The surface that the binder covers on this target, the Omp19 domain-containing alkaline proteinase inhibitor from Ciceribacter, is made mostly of β-strands with short stretches of loop. Greasy side chains form its middle, and several arginines and one glutamate surround them. All structures and binding effects described here are computed estimates, and only experiments could confirm them.

Target sequence: MTPGRLIPASASRIAWFLFAMTITLLSAKAAGAGPEQFVGRWNVQSGGTGECTVELRSERNDGRFVARATACTGALASVRAWKPVPRGLSLLGRDETVIVTFEPVRGILFGRLVDGTLVAMRRMHD

The starting binder is a 64-residue minibinder that lays two helices across this surface.

Starting binder sequence: QEELLKKKLKKKIIENIYQNFKELIKAFAKMTGNGGFQGDPEEEQDAILKIFQKVQKEFKKFAQ

A model of the two together, with the target as the first chain:
Amino acid sequence: MTPGRLIPASASRIAWFLFAMTITLLSAKAAGAGPEQFVGRWNVQSGGTGECTVELRSERNDGRFVARATACTGALASVRAWKPVPRGLSLLGRDETVIVTFEPVRGILFGRLVDGTLVAMRRMHD
Amino acid sequence: QEELLKKKLKKKIIENIYQNFKELIKAFAKMTGNGGFQGDPEEEQDAILKIFQKVQKEFKKFAQ
């Protein structure tokens, strides 16, 4: 008597359902994973009084992610939204005007304002 | 006309400095291993930001 038998068709269908359910959950998380890596609060290292922060939120307004600048001056004070771009993200003003485009390097966001000013943002860890 | 040429040259120098800074940081990251941190990530970020602050200061002097 051989104890080895083929897996019944019903057990194979159950394994297929469990596998498909796992893939679906992973796919849904990946598909629902927007650019959450940037969501949070960032301290801006632009030359100024030093307390300028930008909050990047996951909620949307008119198809754009919400951003809020606090204690910022100049062009950064106009930040209202943000969007992901292939190499990082862009901060947007009220009229969808791009204020700065950031590229991440080692967890720091680097960019330039329109006037050429160098800007860096570091994630705040409270 | 001479002012315009100086302005164009300054803009090119500033852009070149920024591109060189980006390449330097990428090279630094590559030298410290598999594109990752060899120790405390915060210490690496502090080092990078010190370099950035020095470059930013030179930009300020040059742009004025």

In the starting model, the binder's Phe21, Ile48 and Phe52 pack on the target's Phe110, and Phe52 also reaches Leu118, Val119 and Ala120. Charge pairs frame this core: binder Glu15 with target Arg112, Lys22 and Lys26 with Glu103, Glu44 with Arg106, and Asp46 with Arg122. This design is the first incumbent, and each candidate below is compared with the incumbent of its moment.

The first candidate carries the mutation Q56R. Gln56, on the second helix, uses its side chain to hydrogen-bond the backbone of target Leu118. The predicted affinity conferred by Q56R roughly equals that of the incumbent, which stays in place. Arg56 bonds instead to the backbone of target Ser46 and packs on Ser46 and Leu118, while binder Gln53 gains a bond to the backbone of Gln45. One polar contact probably substitutes for another.

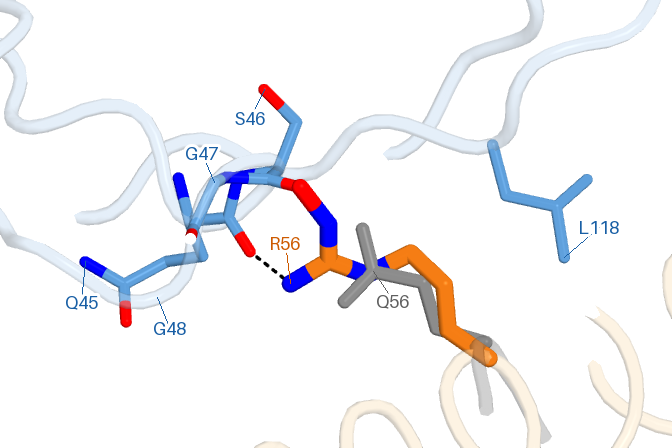
Close-up of Q56R near target residues Gln45, Ser46 and Leu118, with the old side chain in gray, the new one in orange and the target's residues in blue. The close-ups each come from a single predicted structure, whose polar contacts are dashed; some don't hold up in repeat predictions, and the text doesn't count them.

The next candidate is E23Q + F59V. Glu23 has no steady contact with the target; Phe59, near the end of the second helix, packs on target Leu118. E23Q + F59V — predicted call: better. The pair becomes the incumbent. Val59 still packs on Leu118, and Gln23 still touches nothing. Nearby, Glu15 now packs on Arg112 and Tyr18 on Phe110, although the backbone bond from Ala29 to Arg106 is lost. A smaller apolar side chain seems sufficient against Leu118, but the two mutations are not separated.

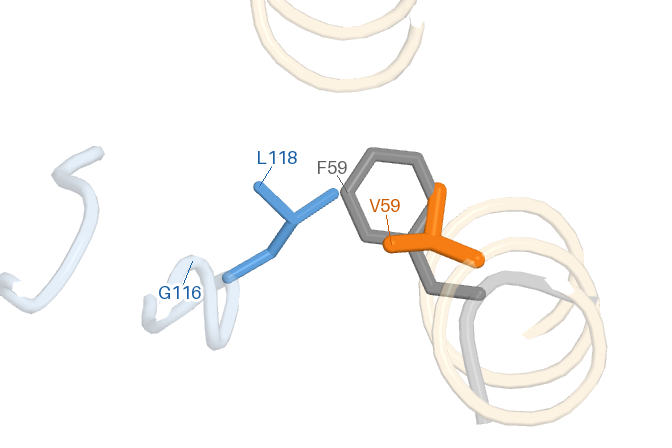
Close-up of F59V beside target residues Gly116 and Leu118.

I14Y + F52M follows. Ile14 only grazes target Arg112, Gly116 and Leu118, whereas Phe52 packs on Phe110, Leu118, Val119 and Ala120. Introduced into the binder, I14Y + F52M gives a predicted affinity that is severely compromised, and the incumbent stays. The model offers no dependable placement, so new contacts cannot be described. Losing the aromatic ring of Phe52 may contribute, as may the bulkier Tyr14.

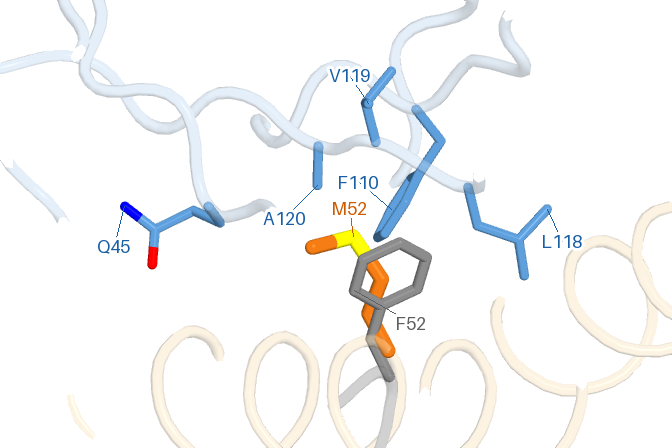
Close-up of F52M, laid onto the earlier design's pose, with target residues Phe110, Leu118, Val119 and Ala120.

Next comes A29W + N34D + F52I. Ala29 packs on target Arg106 from the end of the first helix, Asn34 in the loop only brushes the same arginine, and Phe52 fills the apolar patch just described. The predicted affinity conferred by A29W + N34D + F52I trails that of the incumbent by a wide margin, so nothing is carried forward. Again the binder's position is too uncertain to read. The much larger Trp29 and the missing ring at position 52 are both plausible causes.

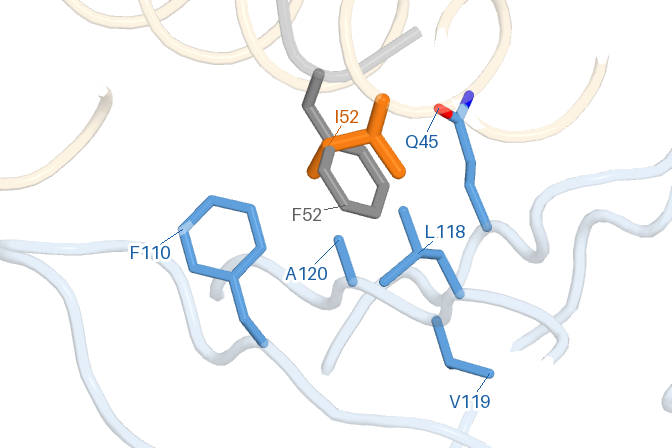
Close-up of F52I with target residues Phe110, Leu118, Val119 and Ala120.

K26R is tested alone. Lys26, on the first helix, forms a salt bridge with target Glu103 and packs on Val105. K26R — predicted call: no clear difference. The incumbent keeps its lysine. Arg26 retains both contacts, and Tyr18 additionally packs on Arg112. The result fits the unchanged positive charge opposite Glu103.

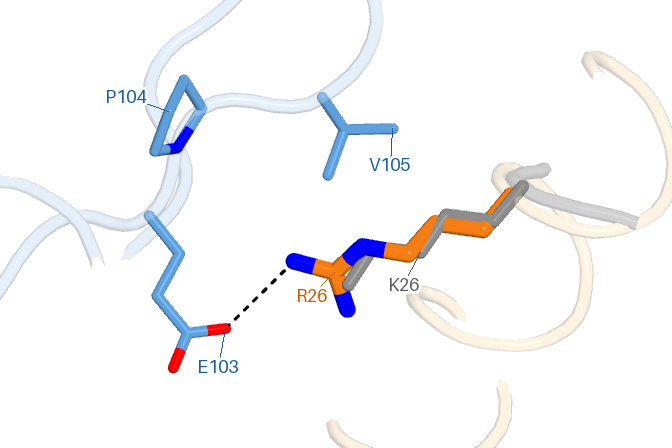
Close-up of K26R with target residues Glu103, Pro104 and Val105.

Y18R + E42A changes both helices. The side chain of Tyr18 hydrogen-bonds the backbone of target Phe110 and Gly111 and packs on Phe110, Gly111 and Leu118. Glu42 bonds to Arg122 through its own backbone. Introduced into the binder, Y18R + E42A gives a predicted affinity that is compromised, and the incumbent stays. The binder shifts: Arg18 bonds to the backbone of Gly116 and packs on Gly116 and Leu118, while Ala42 hardly meets Arg122. Phe21 gains Leu118, Ile25 gains Phe110 and Ala29 regains its backbone bond to Arg106, but Glu15, Leu49 and Val59 lose packing on Arg112, Gln45 and Leu118 respectively. Replacing an aromatic residue with a charged one beside Phe110 probably hurts, though E42A may share the cost.

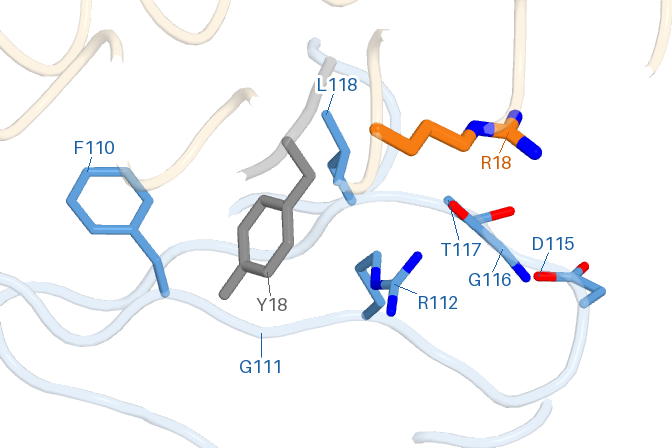
Close-up of Y18R with target residues Phe110, Gly111, Gly116 and Leu118.

Y18R returns with a different partner in Y18R + Q45R. Tyr18 has the contacts just given. Gln45, on the second helix, hydrogen-bonds the backbone of target Arg106 and also Arg122, and packs on Ile108. The predicted affinity conferred by Y18R + Q45R falls far short of the incumbent's, which remains. No reliable set of new contacts emerges. Arg45 would bring positive charge towards two target arginines, a likely source of repulsion.

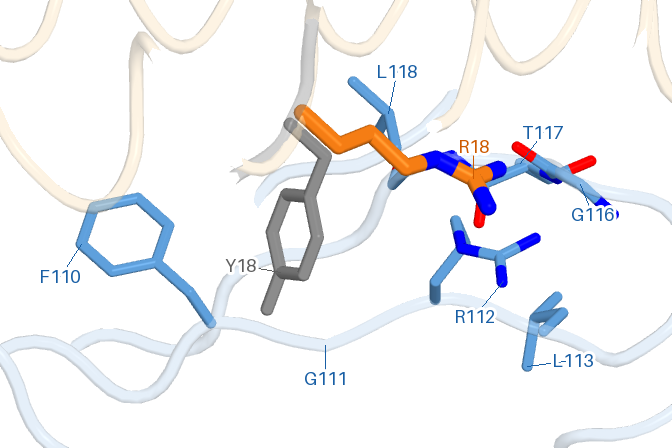
Close-up of Y18R, laid onto the earlier design's pose, with target residues Phe110, Gly111, Arg112 and Leu118.

In E44A + Q56R, Glu44 gives up a salt bridge with target Arg106, and Gln56 gives up side-chain bonds to the backbone of Gln45 and Leu118. E44A + Q56R — predicted call: far worse. The incumbent stands. The modelled interface is not trustworthy enough to list replacements. Loss of the negative charge facing Arg106 is a reasonable suspect, since Q56R alone made little difference in the starting design.

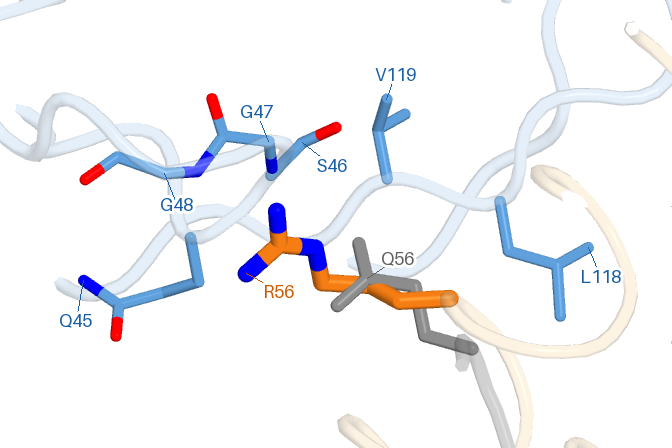
Close-up of Q56R, laid onto the earlier design's pose, with target residues Gln45, Ser46 and Leu118.

Y18F removes only the hydroxyl of Tyr18, whose side chain bonds to the backbone of Phe110 and Gly111. Introduced into the binder, Y18F gives a predicted affinity that is improved, and Phe18 enters the incumbent. The two hydrogen bonds disappear, but Phe18 packs on Phe110, Gly111, Arg112 and Leu118, and Gln56 now packs on Leu118 as well. The purely apolar ring apparently suits this patch better.

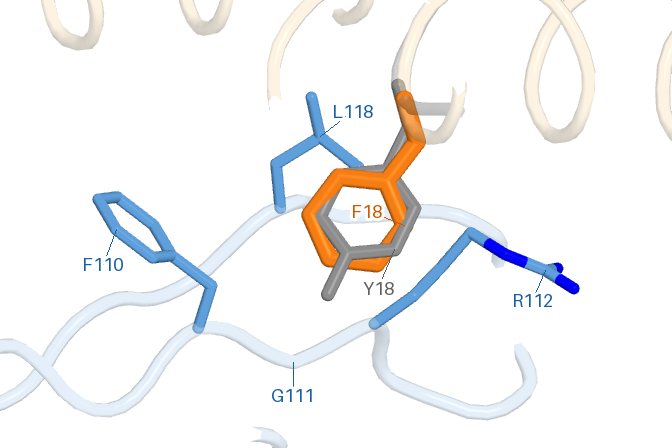
Close-up of Y18F with target residues Phe110, Gly111, Arg112 and Leu118.

E15K + K22L + I25A alters three places on the first helix. Glu15 pairs with and packs on target Arg112, Lys22 pairs with Glu103 and packs on Val105, and Ile25 packs on Val105. The predicted affinity conferred by E15K + K22L + I25A exceeds that of the incumbent, so all three are carried forward. Lys15 still packs on Arg112 without the salt bridge, Leu22 packs on Glu103 and Phe110, and Ala25 barely reaches Val105. Ala29 regains its backbone bond to Arg106, and Glu44 packs on that arginine. Apolar Leu22 against Phe110 may help; the contacts do not explain why losing the Glu15 pairing is tolerated.

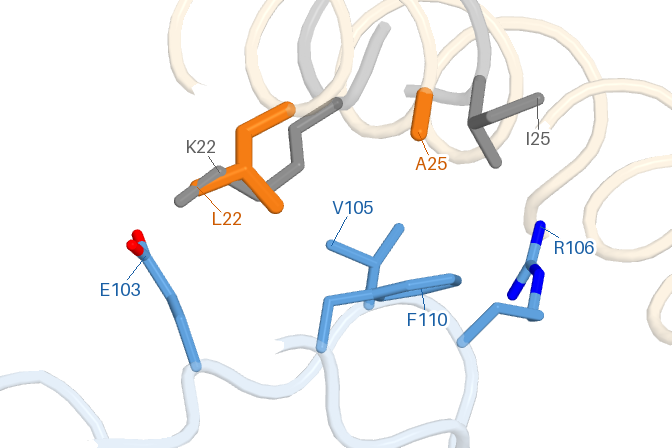
Close-up of K22L and I25A with target residues Glu103, Val105, Arg106 and Phe110.

G33A + Q56R + K60D combines a loop position with two on the second helix. Gly33 lies at the edge of Arg106, Gln56 bonds to the backbone of Gln45 and Leu118 and packs on Leu118, and Lys60 has no steady contact. G33A + Q56R + K60D — predicted call: far worse. The incumbent is unchanged. The pose is too unsure to show which mutation matters, and the earlier contacts alone do not explain so large a drop.

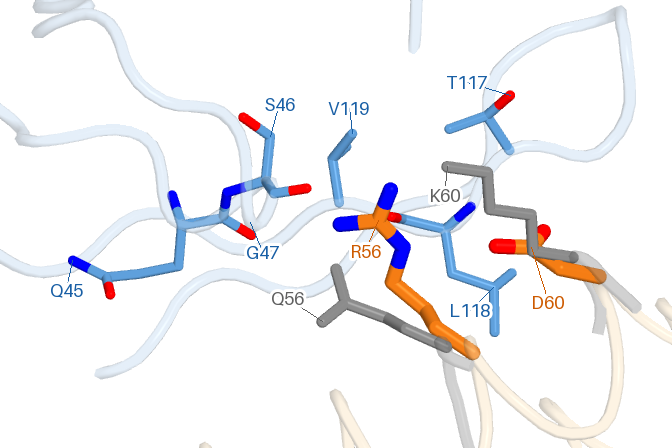
Close-up of Q56R and K60D, laid onto the earlier design's pose, with target residues Gln45, Ser46 and Leu118.

F18Q + K26R + Q45K touches three contact positions. Phe18 packs on Phe110, Gly111, Arg112 and Leu118; Lys26 pairs with Glu103, packs on it and Val105, and sits near the like-charged Arg87; Gln45 keeps its bonds to Arg106 and Arg122 and its packing on Ile108. Introduced into the binder, F18Q + K26R + Q45K gives a predicted affinity that is badly compromised, and the incumbent holds. No firm contacts can be assigned. Polar Gln18 in an apolar patch is a likely liability, while K26R was neutral when tested alone.

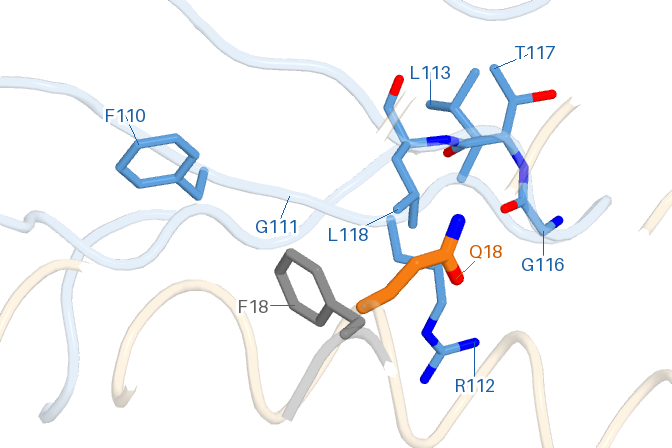
Close-up of F18Q, laid onto the earlier design's pose, with target residues Phe110, Gly111, Arg112 and Leu118.

In I14A + A27L + D46N, Ile14 packs on target Gly116, Ala27 has no steady contact, and Asp46 forms a salt bridge with Arg122. The predicted affinity conferred by I14A + A27L + D46N trails the incumbent's by far, and none is kept. Ala14 only skims Arg112 and Gly116, Leu27 still touches nothing, Asn46 keeps a hydrogen bond to Arg122, and Glu44 no longer packs on Arg106. Neutral Asn46 probably holds the arginine less well than a charged partner, but the shares remain unknown.

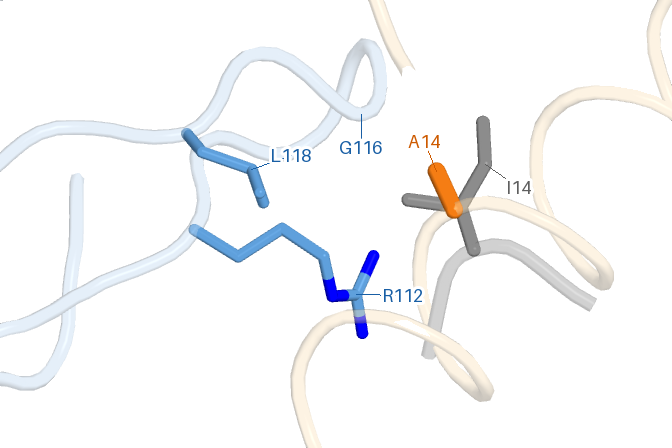
Close-up of I14A with target residues Arg112, Gly116 and Leu118.

F18L + Q45Y + I48L keeps two positions apolar. Phe18 and Gln45 start with the contacts described above, and Ile48 packs on target Arg106, Ile108 and Phe110. F18L + Q45Y + I48L — predicted call: far worse. The incumbent remains. Its replacement contacts cannot be resolved. Leu18 lacks an aromatic ring, which may matter beside Phe110, but Tyr45 and Leu48 could be equally responsible.

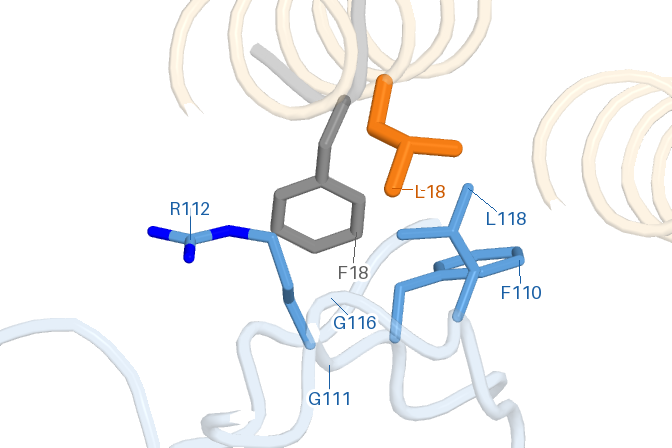
Close-up of F18L, laid onto the earlier design's pose, with target residues Phe110, Gly111, Arg112 and Leu118.

L49M + Q56R pairs two neighbouring stretches of the second helix. Leu49 packs on target Gln45, Ile108 and Arg122; Gln56 bonds to the backbone of Gln45 and Leu118 and packs on Leu118. Introduced into the binder, L49M + Q56R gives a predicted affinity that is heavily compromised, leaving the incumbent as it was. The model does not fix the binder's place, and the mild change from leucine to methionine offers no obvious explanation.

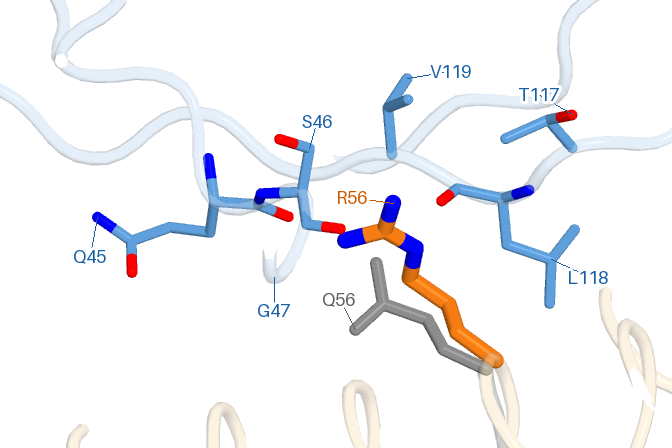
Close-up of Q56R, laid onto the earlier design's pose, with target residues Gln45, Ser46 and Leu118.

F18H + Q45D + D46E replaces the Phe18 ring with a more polar one, the neutral Gln45 with an acid, and the acid Asp46, paired with Arg122, with a longer acid. The predicted affinity conferred by F18H + Q45D + D46E is far below the incumbent's, which stays. The binder shifts. His18 packs only on Leu118, Asp45 pairs with Arg106, and Glu46 keeps its pairing with Arg122. Phe21 gains Leu118, Phe37 gains a backbone bond to Arg123 and Glu42 pairs with Arg106, but Ile14, Lys15 and Ala29 lose their contacts with Gly116, Arg112 and Arg106. Added charge pairs do not seem to repay the lost apolar packing at position 18.

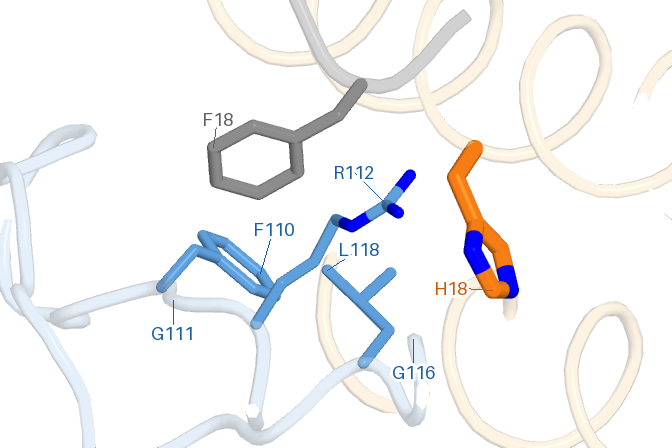
Close-up of F18H with target residues Phe110, Gly111, Arg112 and Leu118.

V55A + Q56R is the last candidate. Val55 scarcely meets target Leu118, while Gln56 bonds to the backbone of Gln45 and Leu118 and packs on Leu118. V55A + Q56R — predicted call: far worse. The incumbent survives. The pose moves, neither new residue holds a steady contact, Lys26 stops packing on Val105, and Gln45 loses its bond to Arg122. Losing Gln56's anchoring near Leu118 may be part of the cause.

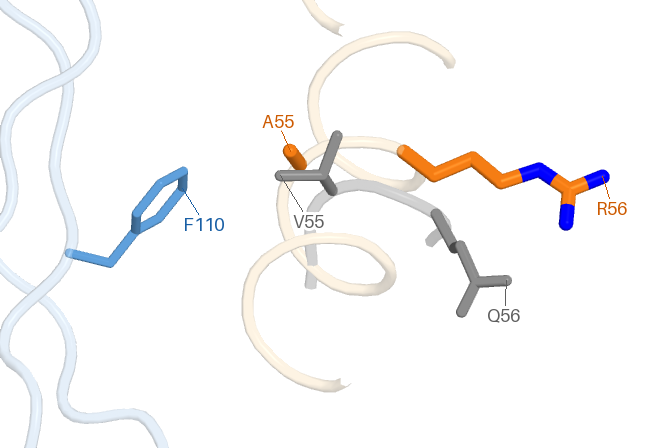
Close-up of V55A and Q56R, with the old binder laid onto the new pose and target residue Phe110 drawn.

The overall best is therefore the design carrying E23Q + F59V + Y18F + E15K + K22L + I25A, predicted to bind far better than the starting binder.

Best binder sequence: QEELLKKKLKKKIIKNIFQNFLQLAKAFAKMTGNGGFQGDPEEEQDAILKIFQKVQKEVKKFAQ

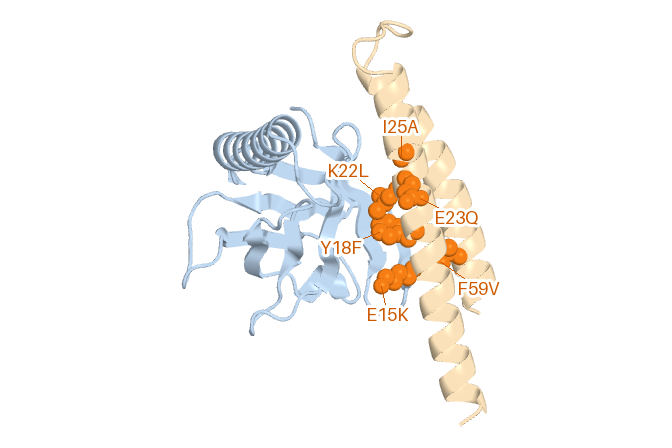
The whole complex, with the target in pale blue, the binder in pale orange and the side chains that differ from the start as orange spheres.

For this target, the predictions favor an apolar core ringed by matched charges. Position 18 carries the clearest lesson: phenylalanine beats tyrosine in a direct test, and arginine, glutamine, leucine and histidine all appear only in losing combinations. Phe52 likewise looks worth keeping against Phe110, Leu118, Val119 and Ala120, since methionine and isoleucine fail there in company. Leucine at 22 and valine at 59 belong to winning groups, though neither is proven alone.

Around that core, the predictions favor a positive side chain at 26 facing Glu103, where lysine and arginine are equivalent when tested singly, and acids at 44 and 46 facing Arg106 and Arg122. Gln45 is best left alone: arginine, lysine, tyrosine and aspartate all sit in losing candidates, never in isolation. Gln56 deserves similar caution, because arginine there is neutral alone in the starting design but recurs in four later losing combinations. What to avoid is polar or charged replacement of the central ring, and probably added positive charge near Arg106 and Arg122; Lys15 beside Arg112 shows that such charge is not excluded everywhere.